# Side-chain swaps in an antibody Fv against a Coriobacteriales carrier domain

The target is a carrier domain-containing protein from Coriobacteriales, possibly just one domain of it: MDKNELLATLAGLAKEAYKTDADITPDTTFDELGKGSMKMIALTSMIENELDAEVTVSEIMNMKTFGELVDRVAEEVEE

The starting binder is an antibody Fv with a heavy and a light chain: VH: EVQLVESGGGLVQPGGSLRLSCAASGFTFDKENMTWVRQAPGKGLEWVSYIHEIFGSTYYADSVKGRFTISRDNSKNTLYLQMNSLRAEDTAVYYCARPERTRKSFTLDVWGQGTLVTVSS VL: DIQMTQSPSSLSASVGDRVTITCQASQDIGKRVNWYQQKPGKAPKLLIYDSKKSQTGVPSRFSGSGSGTDFTFTISSLQPEDIATYYCQQYLGYRITFGQGTKVEIK

The two are predicted to dock like this:
């Protein structure tokens, strides 16, 4: 999967989960998006449904930037 | 045999710069994530930086972000750490290590011998 | 970042003693803990991964347990060659952290 396509897909899912119109880039922080656990649960469910990639809420809680999520999902997809 | 060998350590003044190298052999270097871990004299282990192989993304500990740059040259099987604006608290033995990321494990199973960086007037 | 609080910072024990070292994570990390041994002047060596799995070639006297936030590393019968500093390490994500280390000495 191309990096830009994966980023665009994940950014779209995150905008939906966090209910935001903000641009989401690899440098966007999860602090900026908000740390609500229900939004992280929604995001992980969307990622599993759309990309068949298992990423846990505990993993996302440990991430600082959105780029970490992109890399983590890429590992699952390119496996 | 899998091997990592660090070099480039030495004595440098505060505010100076130094570039560390880590020569890799015995594995497919361009397929592996790589990391730097340091240890100040008499102190514990501290993660410094990480480079992800899939997209080449780089990550840094807050203590070094903006001053250190991790990079790699896959044609030379070599990992680098460019260290700028060095401070006394950067004095440490610097290790390169290969994290095992194939099954979501971040296990540092291969380490180099380390190279000493001393930042002192 | 996830903090790993390791206890004790040092200990002395006799050959044959059972040694127990603990780590507490600042958040739930599942079983994503590794344990390393570091002898003076050497790089760390991986002993235990995924909380309780032994790396190839590691003597059976070394073991680990725990999940969530509380983890234990045990040397069932301390040997003279086990003099070292031991570190726990979490790996929930890319930003790994280590415990402060436990220096193990023989009385």
């Amino acid at each position: 999967m191309d990096k830009n396509e994966l980023l665009a897909t994940l950014a779209g899912l995150a905008k939906e989960a966090y209910k935001t119109d903000a641009d989401i880039t690899p440098d966007t922080t999860f602090d900026e998006l908000g740390k609500g656990s229900m939004k992280m649960i929604a995001l992980t469910s969307m990622i599993e449904n759309e990309l068949d990639a298992e990423v846990t809420v505990s993993e996302i809680m440990n991430m600082k930037t959105f780029g970490e999520l992109v890399d983590r999902v890429a590992e699952e997809v390119e496996e | 045999e899998v091997q990592l060998v660090e070099s480039g350590g030495g004595l440098v003044q505060p505010g100076g710069s130094l570039r560390l190298s880590c020569a890799a052999s015995g594995f497919t270097f361009d397929k592996e994530n790589m990391t730097w871990v340091r240890q100040a004299p008499g102190k514990g282990l501290e993660w410094v930086s990480y480079i992800h192989e899939i997209f080449g993304s780089t990550y840094y500990a807050d203590s070094v972000k903006g001053r250190f740059t991790i990079s790699r040259d896959n044609s030379k099987n070599t990992l680098y750490l460019q260290m700028n604006s060095l401070r006394a608290e950067d004095t440490a033995v610097y290790y390169c290590a290969r994290p095992e990321r194939t099954r979501k494990s971040f296990t540092l199973d291969v380490w180099g011998q380390g190279t000493l960086v001393t930042v002192s007037s | 970042d996830i903090q790993m609080t390791q206890s004790p910072s040092s200990l002395s024990a006799s050959v044959g003693d059972r040694v127990t070292i603990t780590c507490q994570a600042s958040q739930d990390i599942g079983k994503r803990v590794n344990w390393y041994q570091q002898k003076p002047g050497k790089a760390p060596k991986l002993l235990i991964y995924d909380s309780k799995k032994s790396q190839t070639g590691v003597p059976s006297r070394f073991s680990g347990s725990g999940s969530g936030t509380d983890f234990t590393f045990t040397i069932s019968s301390l040997q003279p060659e086990d003099i070292a500093t031991y570190y726990c390490q979490q790996y929930l994500g890319y930003r790994i952290t280590f415990g402060q280390g436990t220096k193990v000495e023989i009385k």

The site centers on an acidic helical face of the target, carrying E68, D71 and E75 along with R72 and A74. Beside it lie E59, N62 and the loop around K64. At the start, heavy CDR-H2 and light CDR-L3 make most of the contacts.

Nothing here is measured; every structure and every effect on binding is a computational prediction. Each variant is compared with the parent, meaning the best design so far. Binder residues are labeled heavy or light and numbered sequentially along each chain, not by an antibody scheme.

## Light Y94->R

Light Y94, in CDR-L3, lies against target E68, D71 and E75, hydrogen bonding to E75 and the R72 backbone. The Y94->R form is predicted to grip the target far less tightly. No reliable bound arrangement emerges. Arginine looks natural among acids, but a flexible cation probably cannot replace a fitted ring, especially near target R72.

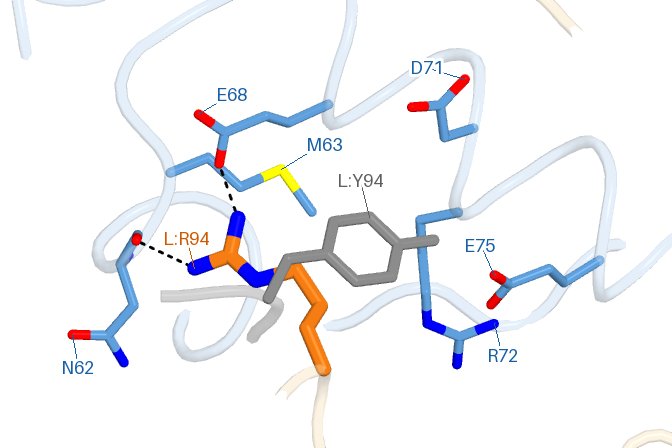
Light Y94->R near target E68, D71, R72 and E75, with the old side chain gray, the new one orange and target residues blue. Only one of the repeated predictions is pictured each time, with dashes for its possible hydrogen bonds; some don't hold up in repeat predictions, and the text doesn't count them.

## Heavy E53->Y

Heavy E53, in CDR-H2, has no lasting contact with the target. With E53->Y introduced, predicted affinity rises, and this variant becomes the parent. The tyrosine rests against target E78 and hydrogen bonds to it. The gain may come from that contact, from removing a negative charge near an acidic helix, or both.

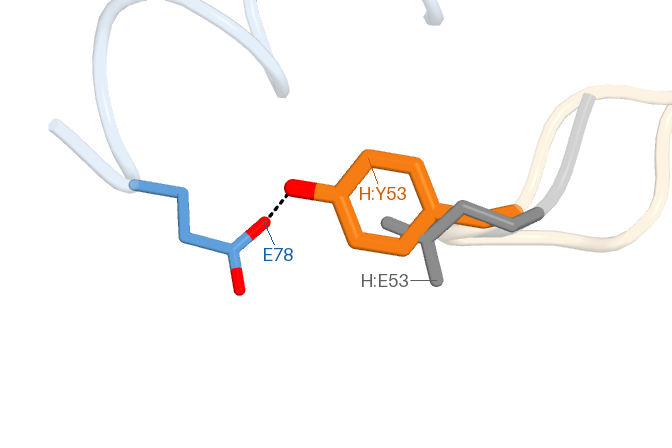
Heavy E53->Y beside target E78.

## Heavy F106->W

Heavy F106, in CDR-H3, does not engage the target consistently. Swapped into the parent, F106->W leaves computed binding about the same and is not kept. The tryptophan finds no partner either, so the larger ring seems to have nothing to offer. Light Y94 loses touch with target E75, at no evident cost.

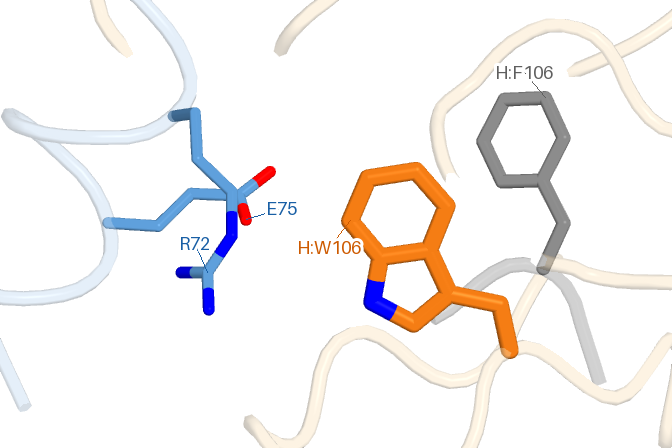
Heavy F106->W with target R72 and E75.

## Light G93->N

Light G93, in CDR-L3, only grazes target N62. Carrying G93->N, the binder is predicted to be about as strong as the parent, which stays. The asparagine hydrogen bonds to the N62 backbone, as does light R95, but the salt bridge from heavy D62 to target K64 goes. Gains and losses plausibly cancel.

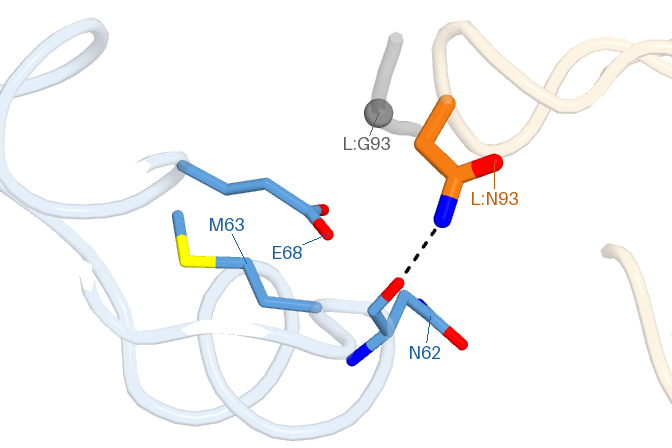
Light G93->N with target N62, M63 and E68.

## Heavy Y50->F

Heavy Y50, in CDR-H2, just brushes target E75. Introduced into the binder, Y50->F gives a predicted affinity that is essentially conserved, and the parent stands. The phenylalanine makes no stable contact, and heavy Y53 loses its hydrogen bond to target E78. Neither that bond nor the Y50 hydroxyl appears to count for much.

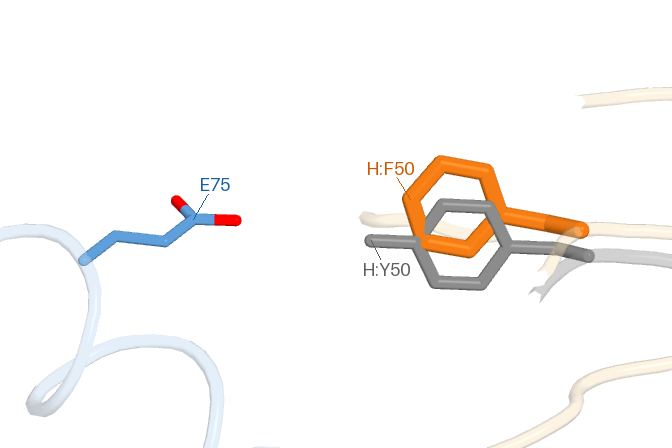
Heavy Y50->F near target E75.

## Heavy H52->Y

Heavy H52, in CDR-H2, sits against target D71 and E75 and hydrogen bonds to E75. The H52->Y form grips the target less tightly in the model and is dropped. Tyrosine touches both acids but misses the hydrogen bond, while light Y94 trades its bonds to R72 and E75 for one to E68. The longer side chain probably crowds a spot that the two chains share.

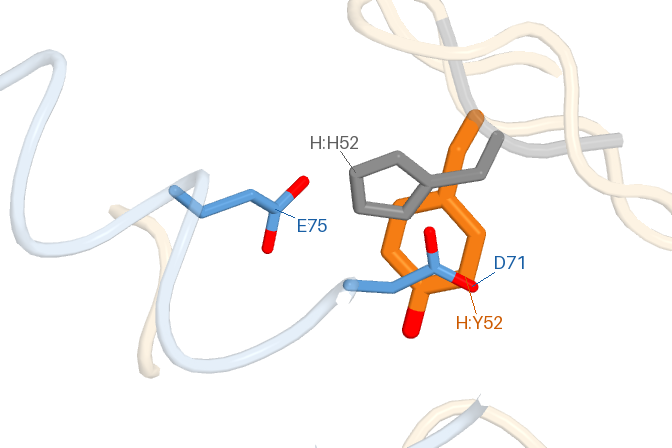
Heavy H52->Y against target D71 and E75.

## Heavy Y59->F

Heavy Y59, in CDR-H2, leans on target E68 and hydrogen bonds to D71. With Y59->F introduced, predicted affinity falls steeply. The complex can no longer be modeled with confidence. Only the hydroxyl has gone, which suggests that this position needs a polar group to meet the carboxylates.

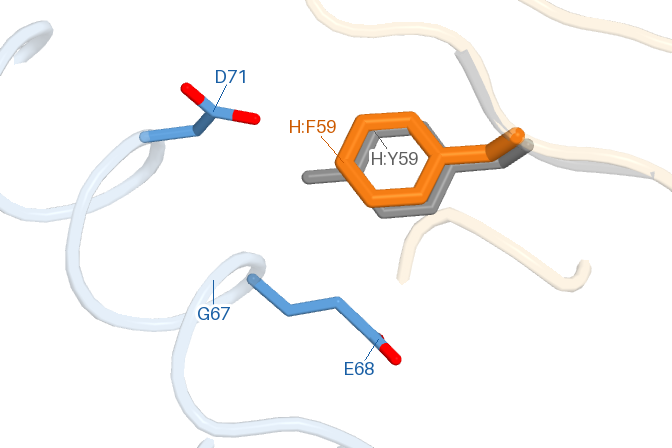
Heavy Y59->F overlaid on the parent's pose, with target G67, E68 and D71.

## Light R32->N

Light R32, in CDR-L1, lies against target E59 in a salt bridge. Swapped into the parent, R32->N makes little difference to predicted binding and is not retained. Asparagine has no persistent contact with the target, so the salt bridge seems to bring little net benefit, as is common for exposed ion pairs.

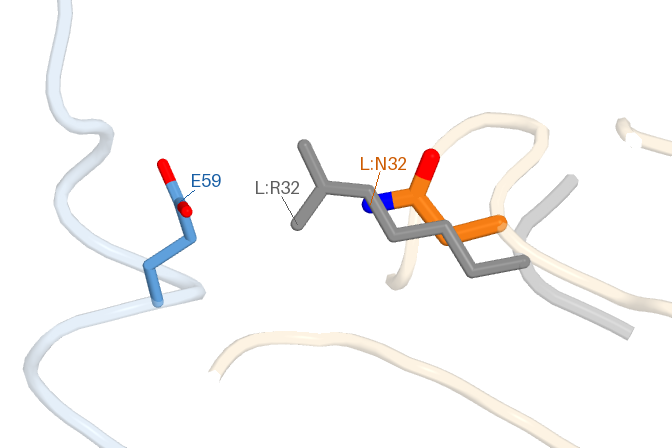
Light R32->N near target E59.

## Heavy Y59->W

This swap puts a larger ring at heavy Y59, where tyrosine contacts target E68 and D71. Carrying Y59->W, the binder is predicted to be much weaker than the parent. It finds no convincing placement. Tryptophan can donate a hydrogen bond, but its bulky ring probably cannot put that donor where the hydroxyl sits.

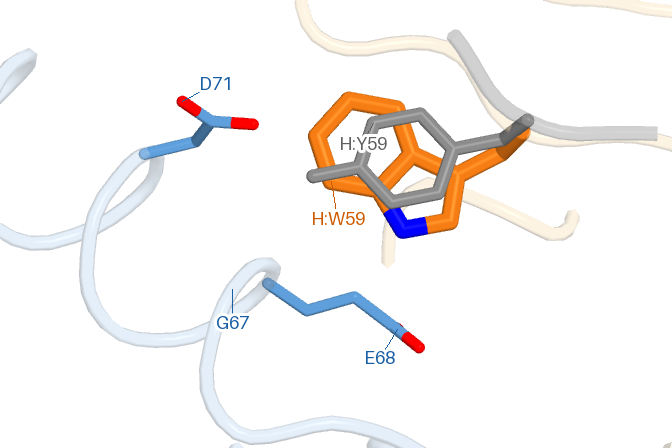
Heavy Y59->W overlaid on the parent's pose, with target G67, E68 and D71.

## Heavy I54->P

Heavy I54, in CDR-H2, nestles against target A74 and E75. Introduced into the binder, I54->P gives a predicted affinity that is severely compromised. Proline touches E78 instead, and neighboring heavy F55 loses target M1. The likely costs are lost nonpolar cover over A74 and a backbone constraint that distorts the loop.

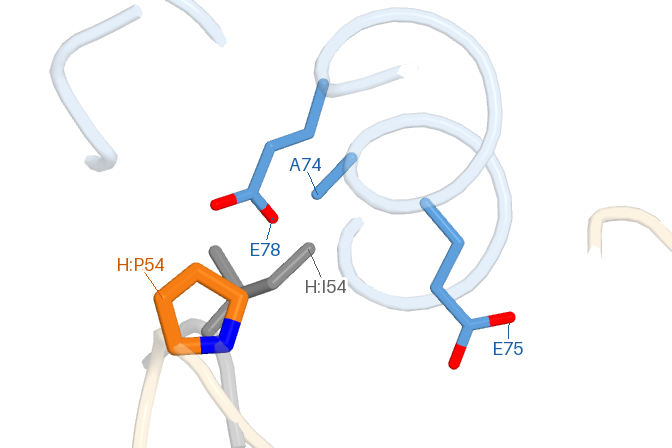
Heavy I54->P with target A74, E75 and E78.

## Heavy Y59->N

Here a small amide replaces heavy Y59, the partner of target E68 and D71. The Y59->N form is predicted to grip the target less tightly, though the drop is smaller than with phenylalanine or tryptophan. Asparagine touches and hydrogen bonds to E68. Heavy F55 picks up target D71 but leaves M1 and L6, and the heavy D62 salt bridge to K64 breaks. A compact polar group seems to be a partial substitute that lacks tyrosine's reach, so the parent keeps Y59.

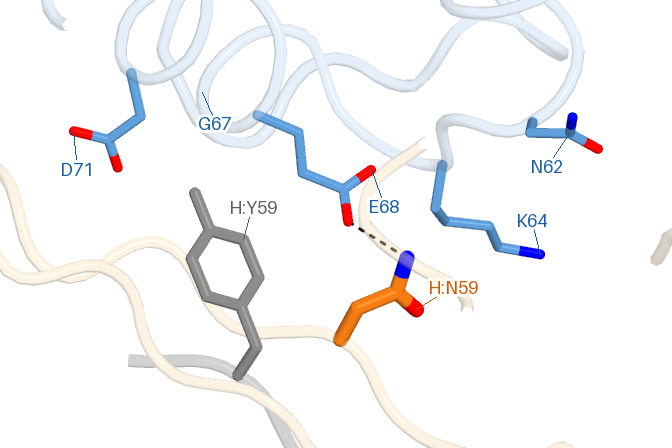
Heavy Y59->N with target K64, G67, E68 and D71.

## Heavy I54->H

Histidine takes the place of heavy I54, which covers target A74 and E75. With I54->H introduced, computed affinity falls sharply. No dependable complex is obtained. Together with proline, this suggests that the small nonpolar patch at A74 suits a branched aliphatic side chain better than either ring.

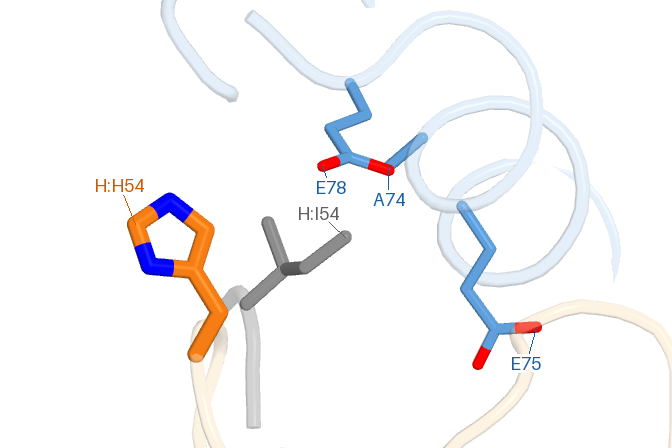
Heavy I54->H with target A74, E75 and E78.

## Light G30->E

Light G30, in CDR-L1, makes no regular contact with the target. Swapped into the parent, G30->E boosts predicted binding and is carried forward alongside heavy Y53. The glutamate hydrogen bonds to target T56 and lies against T56 and S58, although heavy Y53 loses its hydrogen bond to E78. An acid probably works here because it extends the interface onto neutral, polar residues.

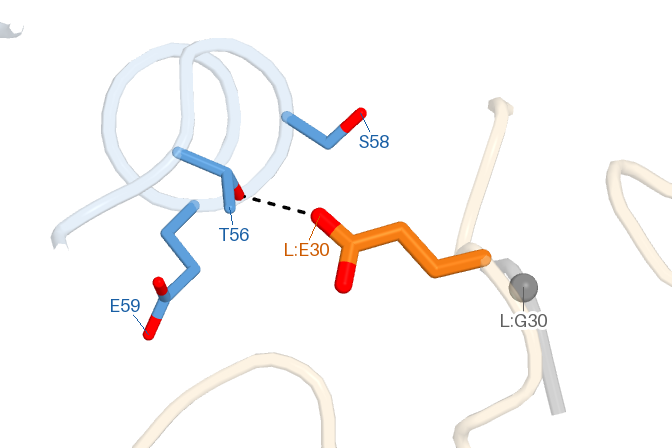
Light G30->E with target T56, S58 and E59.

## Light R95->P

Light R95, in CDR-L3, forms a salt bridge with target E68, hydrogen bonds to the N62 backbone and lies against the like-charged K64. Carrying R95->P, the binder is expected to be far weaker than the parent. Its position on the target becomes uncertain. Proline both removes the charge and restricts the backbone next to light Y94, and either could be responsible.

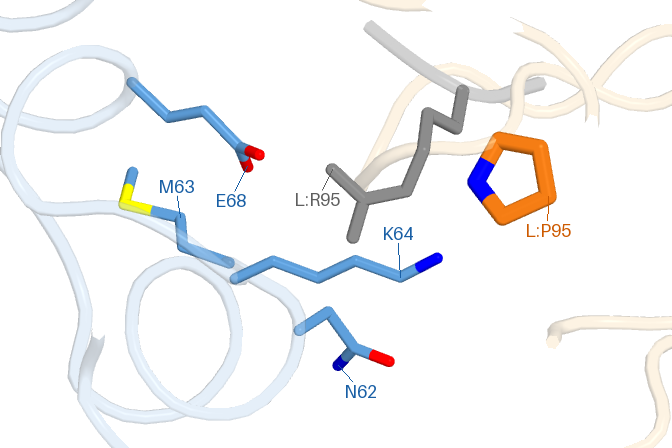
Light R95->P with target N62, K64 and E68.

## Light Y94->T

In the current parent, light Y94 contacts target D71 and E75 and hydrogen bonds to E75 and the R72 backbone. Introduced into the binder, Y94->T gives a lower predicted affinity and is set aside. Threonine manages only a hydrogen bond to E68. Farther off, light E30 leaves target T56 and light D1 loses a salt bridge to K64. Threonine has a hydroxyl and arginine has length, but the site appears to favor a hydroxyl held out on a ring.

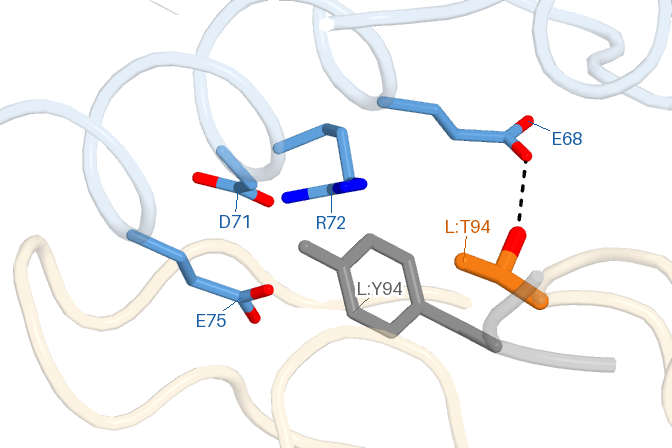
Light Y94->T with target E68, D71, R72 and E75.

## Light R32->I

Light R32 still pairs with target E59, and in this parent it also sits close to the positive R72. The R32->I form is predicted to grip the target more tightly and becomes the parent. Isoleucine itself makes no sustained contact, but the binder shifts. Heavy R101, in CDR-H3, now forms a salt bridge with E59 and lies against R72, while light E30 gives up its hydrogen bond to T56.

The benefit probably comes from this repositioning. Simply losing the arginine may not be enough, since asparagine is neutral here, albeit in an earlier parent. The contacts do not reveal why isoleucine prompts the move.

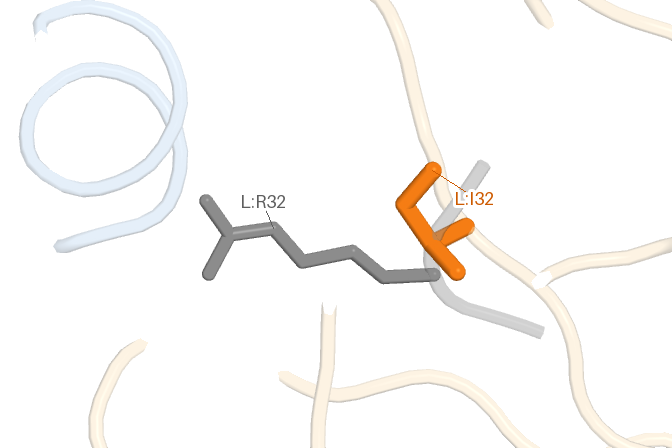
Light R32->I with the previous binder overlaid on the new pose, and no target residue near enough to draw.

## Light G93->D

Light G93 now makes a backbone-to-backbone hydrogen bond with target N62. With G93->D introduced, predicted affinity plunges, and the swap is discarded. The binder shifts, and the aspartate only skims target M63, E68 and R72. Light E30 and Y91 lose N62, and light L92 loses M63. Asparagine is tolerated here in an earlier parent, so the trouble may be negative charge near E68, less room in the newer pose, or both.

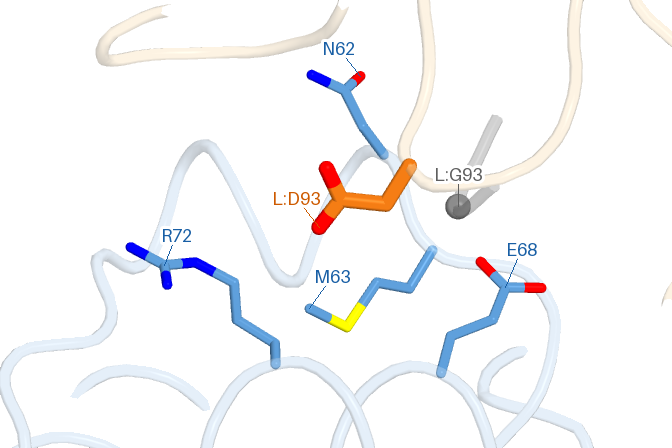
Light G93->D with target N62, M63, E68 and R72.

## The resulting design

The best design combines heavy E53->Y, light G30->E and light R32->I: VH: EVQLVESGGGLVQPGGSLRLSCAASGFTFDKENMTWVRQAPGKGLEWVSYIHYIFGSTYYADSVKGRFTISRDNSKNTLYLQMNSLRAEDTAVYYCARPERTRKSFTLDVWGQGTLVTVSS VL: DIQMTQSPSSLSASVGDRVTITCQASQDIEKIVNWYQQKPGKAPKLLIYDSKKSQTGVPSRFSGSGSGTDFTFTISSLQPEDIATYYCQQYLGYRITFGQGTKVEIK

It is predicted to bind far better than the starting Fv, with a confidently modeled interface. The contacts that first accompany the retained swaps do not all survive: heavy Y53 no longer holds target E78, and light E30 now bonds to target N62 through its backbone.

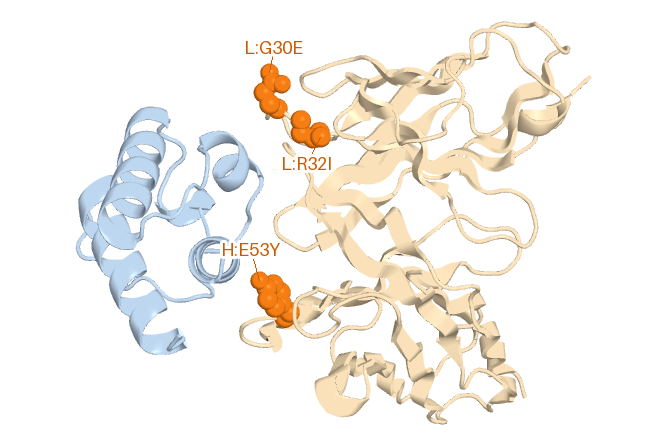
The whole final complex, with the target pale blue, the binder pale orange and side chains that differ from the start as orange spheres.

## What this target wants from a binder

On the acidic helix, the predictions favor precisely placed hydrogen-bonding rings: heavy Y59 at D71, heavy H52 at E75, and light Y94 at E75 and the R72 backbone. They also favor aliphatic heavy I54 over A74. Every replacement tried at these positions lowers predicted affinity. Next door, heavy F55 covers target M1, K3, L6, V70 and A74, though its importance is untested.

In the final model, light R95 pairs with target E68, heavy R101 pairs with E59 and E75, and CDR-L1 and CDR-L3 gather around N62, partly through backbone hydrogen bonds. The predictions favor keeping light G93 there and using isoleucine at light 32. The gains come from the margins, where heavy 53 prefers tyrosine to glutamate and light 30 prefers glutamate to glycine.

The predictions argue against proline at heavy 54 or light 95, histidine at heavy 54, bulkier rings at heavy 52 or 59, removing the heavy Y59 hydroxyl, and aspartate at light 93. Nor is positive charge a shortcut on this acidic target: arginine fares badly at light 94 and is dispensable at light 32.